# Designing a minibinder for a VbhA domain protein

Our target was a bacterial antitoxin VbhA domain-containing protein, possibly just one domain of it.

Target sequence: MSPASTSTHPADTYEDILAALSPQERRLVHDVVVSGAIEGYTPDRESVARLADLASGKITGDQYRAELLASVRHHAQP

Starting minibinder: MREEIIKEFDKFIEKLKNYDNVSPDEIEREVIKVIELAVDEFDPKDLNILKFFSQHLHKGGKITKKMAERIIRLMERERDKFRRRQ

The two are predicted to dock like this:
Amino acid sequence: MSPASTSTHPADTYEDILAALSPQERRLVHDVVVSGAIEGYTPDRESVARLADLASGKITGDQYRAELLASVRHHAQP
Amino acid sequence: MREEIIKEFDKFIEKLKNYDNVSPDEIEREVIKVIELAVDEFDPKDLNILKFFSQHLHKGGKITKKMAERIIRLMERERDKFRRRQ
């Protein structure tokens, strides 16, 4: 029996985040993640976690938007 | 002004329609500008997809036809909603 993965970069995975959600919350987050991934880009853990926090009510929509914008500005460094 | 914002959305859409002739760095700069203008206007799911796209470009990812079409449809839907709110 072999493990399905031997990745050493757990920060780039998000299955534990999805597993912690209720079935309804997981469906919402999963639909966005799958929809994005179908086109060949890889969802980053930070973005999945933020969306999960929104879906589960840990953050408000306003907080989600502020955090998303801050993330975009941080990663746009020359 | 809302008309100037719509112009920026349309500029991004046109660059995606012609992605073969635009550098990925330029498209990355444009999507970041779009996110800044759209952050309070677009549905969170659509913002998240634009964020994924910006991250993909930042990492040196290539733009495919399906990817461009998906982002174009997203932008057209959200731009039309933005325009109708007035």

Every structure and every effect described here was a computed prediction, not a measurement.

## D40S and P44R

We began with D40S in the binder's second helix and P44R in its third. D40 only grazed target R65, while P44 lay against target L54, Y64 and R65, with a backbone hydrogen bond to Y64.

The pair was classed as reducing predicted affinity, so the starting design remained the running best. S40 was just as peripheral, and R44 lost both the hydrogen bond and the R65 contact. An arginine may have been unwelcome beside another positive charge.

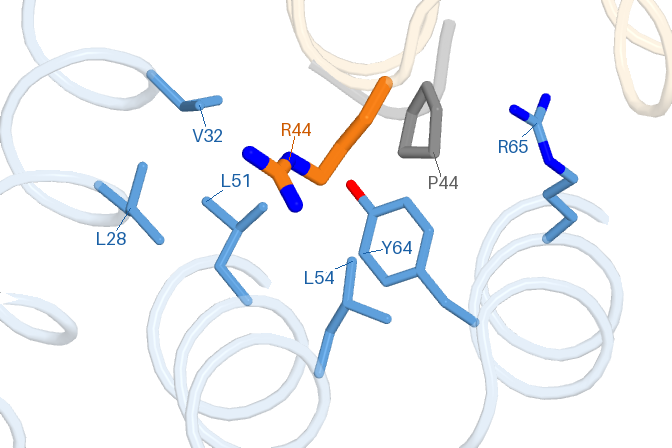
P44R near target L54, Y64 and R65, with the old side chain gray, the new one orange and target residues blue. The close-ups each come from a single predicted structure, whose polar contacts are dashed; some don't hold up in repeat predictions, and the text doesn't count them.

## N48M and Q55N

Both replacements lay in helix 3. N48 touched target V32 and hydrogen-bonded to Y64; Q55 brushed target D44 and H75.

In the prediction, they left the binder about as sticky as before, and neither was kept. M48 rested against target V32, S47 and Y64, perhaps trading a hydrogen bond for packing of similar value. N55 stayed marginal.

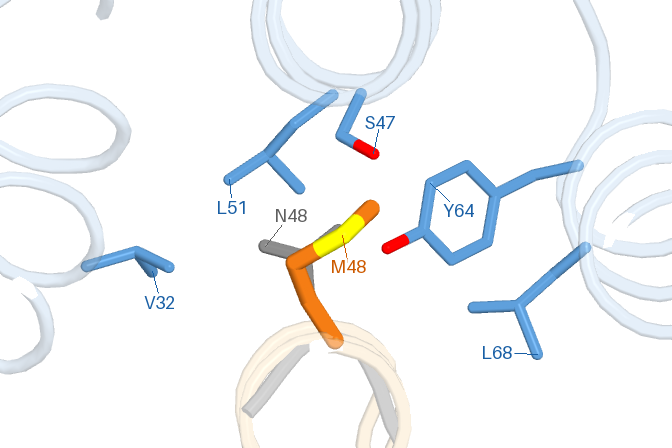
N48M among target V32, S47, L51, Y64 and L68.

## N48F and F53M

Here N48, with its contacts to target V32 and Y64, became phenylalanine. Its helix 3 neighbor F53, which had no lasting target contact, became methionine.

This variant gave a predicted affinity gain and became the running best. F48 nestled among target V32, P43, S47, V48 and L51, while M53 made no stable contact. A broad ring plausibly filled this largely nonpolar patch better than asparagine, though the two replacements were not tested separately.

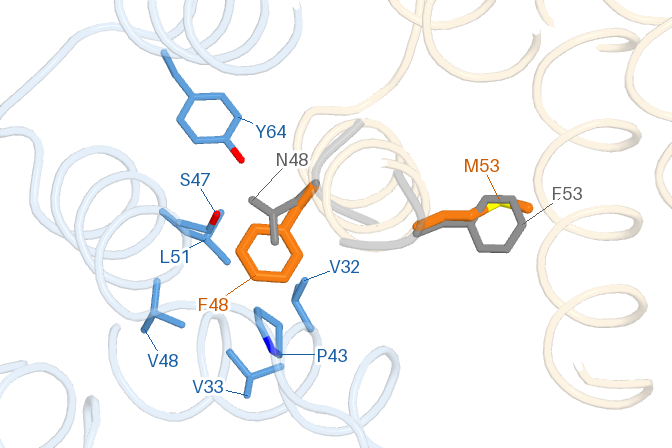
N48F and F53M, with target V32, V33, P43, S47, V48, L51 and Y64.

## P44N, K51M and Q55M

Along helix 3, P44 sat against target L54, Y64 and R65. K51 hydrogen-bonded to target S47 and S71 and leaned on L68 and V72, and Q55 hydrogen-bonded to target D44.

The variant was predicted to bind less tightly than the running best. N44 made hydrogen bonds, but the methionines offered only packing, and binder V39 and F42 lost their backbone bonds to target R65. Those missing polar links may explain the decline.

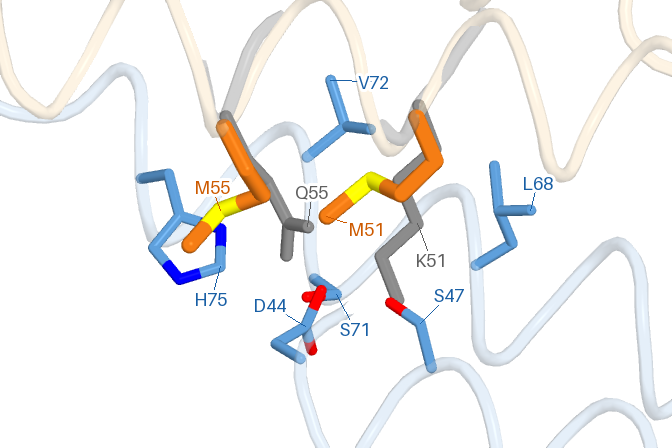
K51M and Q55M, with target D44, S47, L68, S71, V72 and H75.

## P44N, K45L and F48I

These replacements took in P44, on the target's L54, Y64 and R65; K45, on its V32; and F48, in the patch around its V48 and L51.

What followed was a large predicted impairment. L45 still met target V32, but N44 had only a hydrogen bond to R65, and I48 reached Y64 while losing P43, S47 and V48. Thinner packing at positions 44 and 48 was the likely cost.

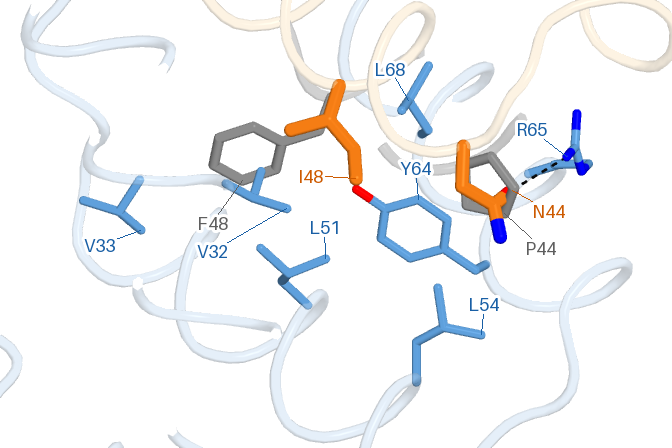
F48I and P44N, with target V32, V33, L51, L54, Y64, R65 and L68.

## F52M, H56E and K66R

F52 covered target G36, Y41, T42 and P43, and H56 also touched Y41. In helix 4, K66 lay against target E39.

With these replacements, the binder was expected to bind about as tightly, and the running best stood. M52 held target Y41 and P43, E56 stayed on Y41, and R66 formed a salt bridge with E39. Either the changes mattered little or they offset one another.

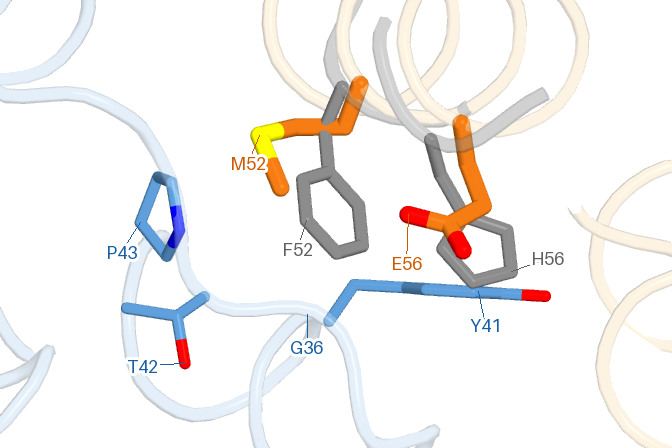
F52M and H56E, with target G36, Y41, T42 and P43.

## P44R and F52H

Next, P44R removed the proline beside target L54, Y64 and R65, and F52H changed the ring over target G36, Y41, T42 and P43.

The prediction classed this variant as affinity-reducing. H52 kept target Y41 and P43 and added I38, but R44 retained only L54. As in the earlier P44R variant, arginine seemed a poor substitute for compact proline.

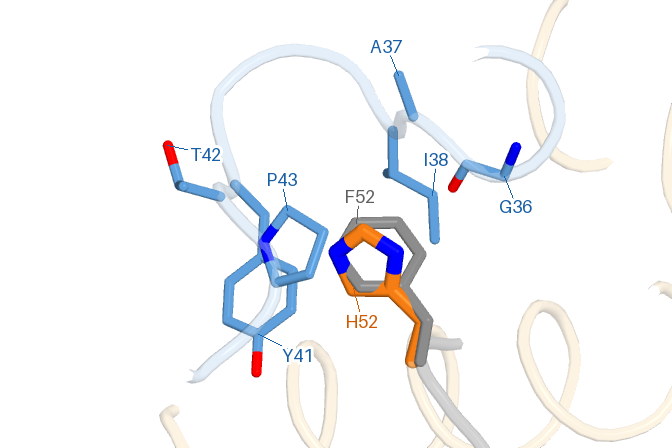
F52H, with target G36, A37, I38, Y41, T42 and P43.

## I35M, V39L and L47H

In helix 2, I35 touched target V72, and V39 touched target R65 and L69, with a backbone bond to R65. L47, in helix 3, rested on target R65 and L68.

Together the replacements made the modelled binder far less sticky. No reliable binding arrangement emerged, so we had no new contacts to read. Reshaping three nonpolar side chains may have spoiled the fit along this target helix.

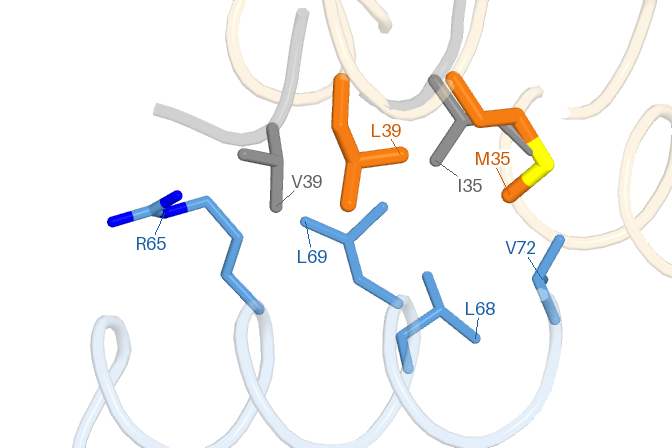
V39L and I35M, with target R65, L68, L69 and V72.

## F52L and M67Q

F52 spanned target G36, Y41, T42 and P43, whereas M67, in helix 4, only skimmed target E39.

The result was rough parity in predicted affinity, and the pair was not carried forward. L52 kept target Y41 and P43, and Q67 touched Y41 and hydrogen-bonded to the E39 backbone. Position 52 apparently did not require a ring.

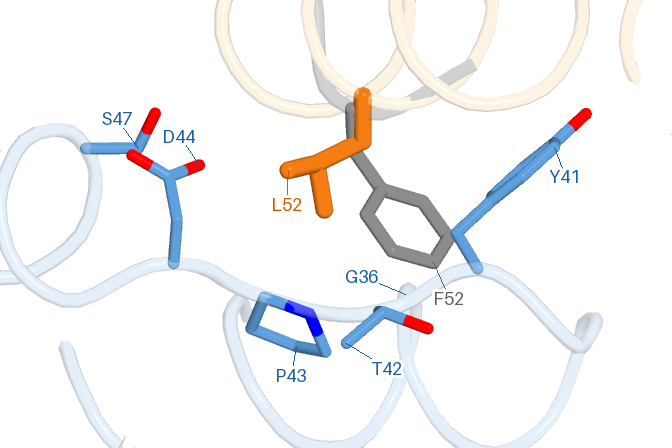
F52L, with target G36, Y41, T42, P43, D44 and S47.

## E36D and L47F

E36, in helix 2, lay along target L69 and formed a salt bridge with R73. L47 sat against target R65 and L68.

This variant was expected to bind far less tightly than the running best. The shorter D36 kept the bridge but lost target L69, which F47 now touched, and binder F48 lost target P43. The added bulk at 47 may have shifted the helix, though the shortened acid could also have contributed.

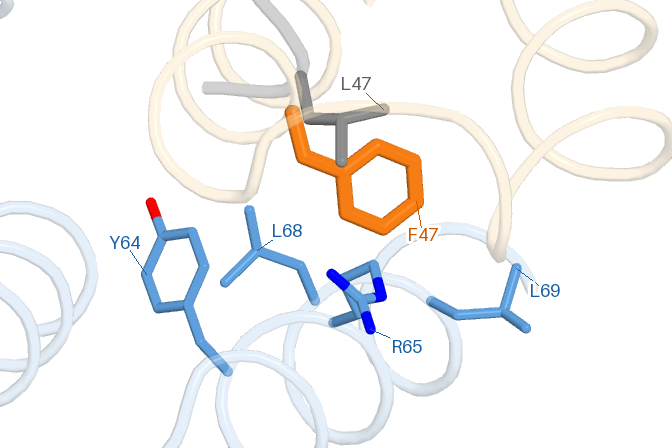
L47F, with target Y64, R65, L68 and L69.

## E36Q, L47M and R70K

Again the replacements involved E36, paired with target R73, and L47, on target R65 and L68. R70, in helix 4, hydrogen-bonded to the backbone of target S35.

The computed consequence was impaired binding. K70 preserved its bond, but neutral Q36 could not form the salt bridge, and M47 kept only target L68. Binder F42 also lost its bond to target R65. A looser hold on that target helix was the probable cause.

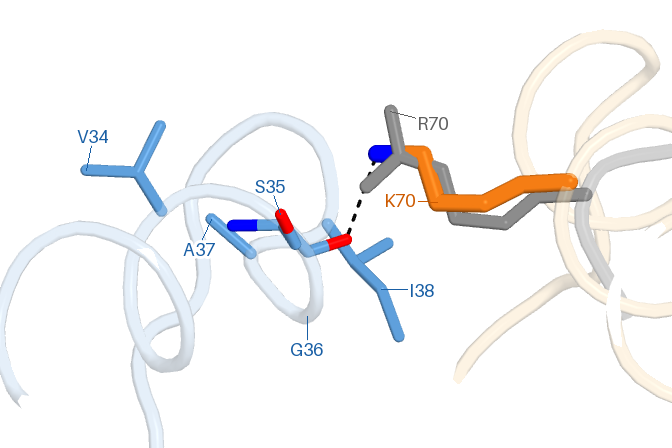
R70K, with target V34, S35, G36, A37 and I38.

## D25R, F52L and K66R

D25, in helix 2, had no persistent target contact. F52 lay over target G36, Y41, T42 and P43, and K66 touched target E39.

With all three replacements, the binder was expected to bind more tightly, and this became the running best. L52 held target Y41 and P43, R66 formed a salt bridge with E39, and binder P44 and L47 made new contacts with target Y64. R25 had no steady partner. Because F52L and K66R had each appeared in neutral variants, the contacts did not settle where the gain came from.

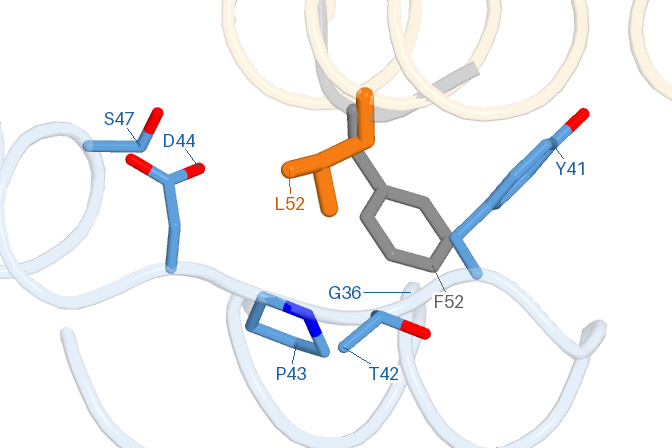
F52L, with target G36, Y41, T42, P43, D44 and S47.

## E28Q and L47Y

E28, in helix 2, only just reached target A76, while L47 now fitted against target Y64, R65 and L68.

This pair was classed as strongly reducing predicted affinity. Q28 gained a hydrogen bond to the target's H75 backbone, but Y47 lost Y64, and binder V39 and F42 each lost a contact with target R65. As with phenylalanine, a ring at 47 may have been too bulky.

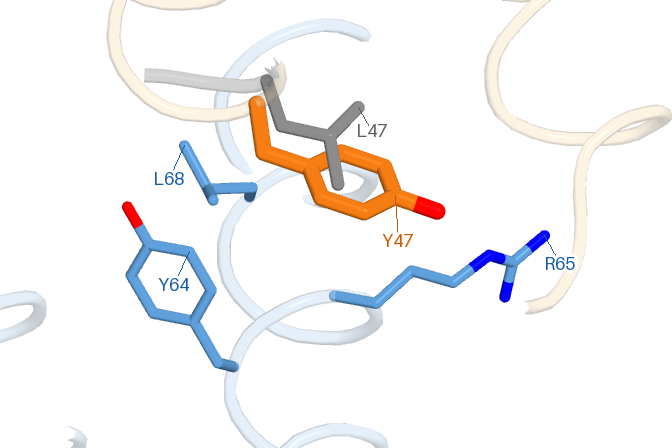
L47Y, with target Y64, R65 and L68.

## K7R and F42M

K7, in helix 1, had no regular contact with the target. F42, in the loop before helix 3, bonded to target R65 through its backbone.

These replacements left the binder less sticky in the prediction. R7 found no partner and M42 kept the bond, yet binder L47, R66 and R70 each lost an interaction. The effect looked indirect; perhaps phenylalanine had helped position the helices.

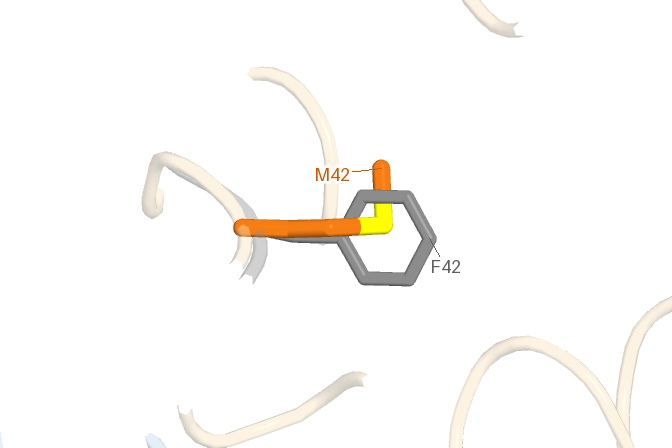
F42M, with no target residue near enough to be drawn.

## L52W and R66K

L52 rested on target Y41 and P43, and R66 was paired with target E39.

The variant brought a predicted affinity loss. W52 spread across target V33, G36, A37, T42 and P43 but left Y41, while K66 had no stable contact. Binder P44 and L47 also lost interactions with target Y64. Tryptophan's size may have disturbed the seating, although the lysine could have shared responsibility.

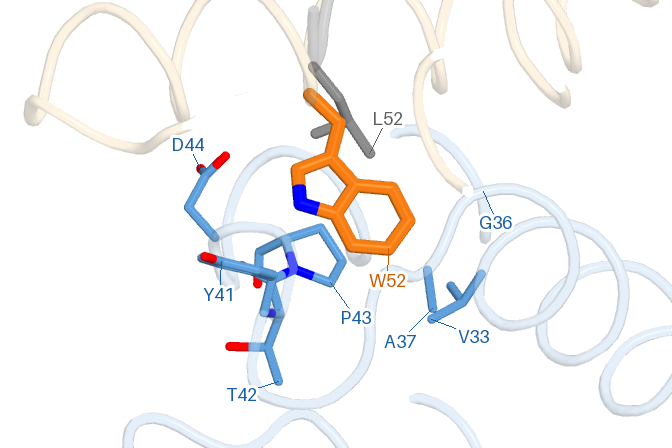
L52W, with target V33, G36, A37, Y41, T42, P43 and D44.

## M67Q and M75I

Both methionines lay in helix 4. M67 now touched target G40 and Y41, and M75 had no consistent contact.

The variant was predicted to bind about as well as the running best, which stayed in place. Q67 hydrogen-bonded to the target's E39 backbone, while binder R70 lost its bonds to target S35, possibly an even trade. I75 remained uninvolved.

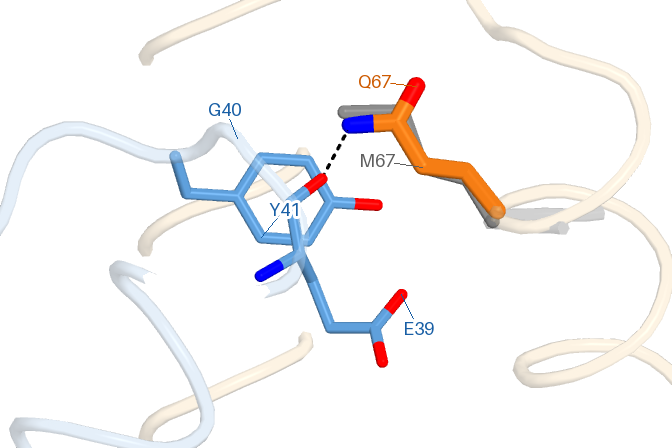
M67Q, with target E39, G40 and Y41.

## H56L and R66Y

H56 lay against target Y41, and R66 made its salt bridge with target E39.

The replacements had essentially no net effect on predicted binding and were not kept. L56 still touched Y41, and Y66 leaned on E39 without the charge pairing. That bridge therefore seemed dispensable, perhaps offset by a new one between binder K51 and target E46.

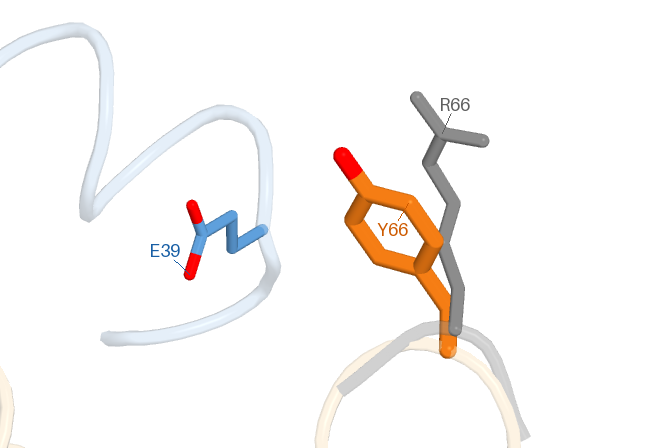
R66Y beside target E39.

## What the predictions favored

The best design overall carried D25R, N48F, F52L, F53M and K66R. It had a confidently modelled interface and was predicted to bind far better than the start.

Final sequence: MREEIIKEFDKFIEKLKNYDNVSPREIEREVIKVIELAVDEFDPKDLFILKLMSQHLHKGGKITKRMAERIIRLMERERDKFRRRQ

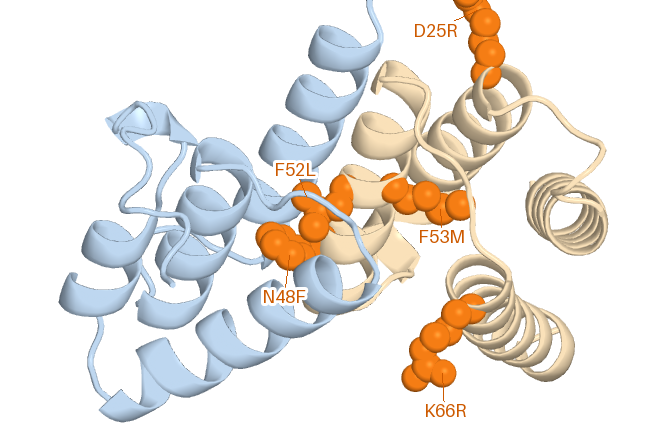
The final complex, with the target pale blue, the binder pale orange and side chains that differ from the start as orange spheres.

Since replacements always came in groups, the lessons for single positions were inferences. The predictions favored a nonpolar center on helix 3: phenylalanine at 48 among target V32, V48 and L51, leucine at 47 against target Y64, R65 and L68, and proline at 44 against target L54 and Y64. Every variant that replaced binder P44 or L47 fared worse, especially those with a ring at 47.

Around that center, they favored keeping binder I35 on target V72, the backbone bonds from binder V39 and F42 to target R65, glutamate at 36 for target R73, and lysine at 51 for target S47 and S71. Binder positions 56, 66 and 67 were more forgiving, and 52 accepted leucine, methionine or phenylalanine over target Y41 and P43. The predictions argued against tryptophan or histidine at 52, isoleucine at 48, and gaining contacts at the edge at the expense of the snug fit around target Y64 and R65.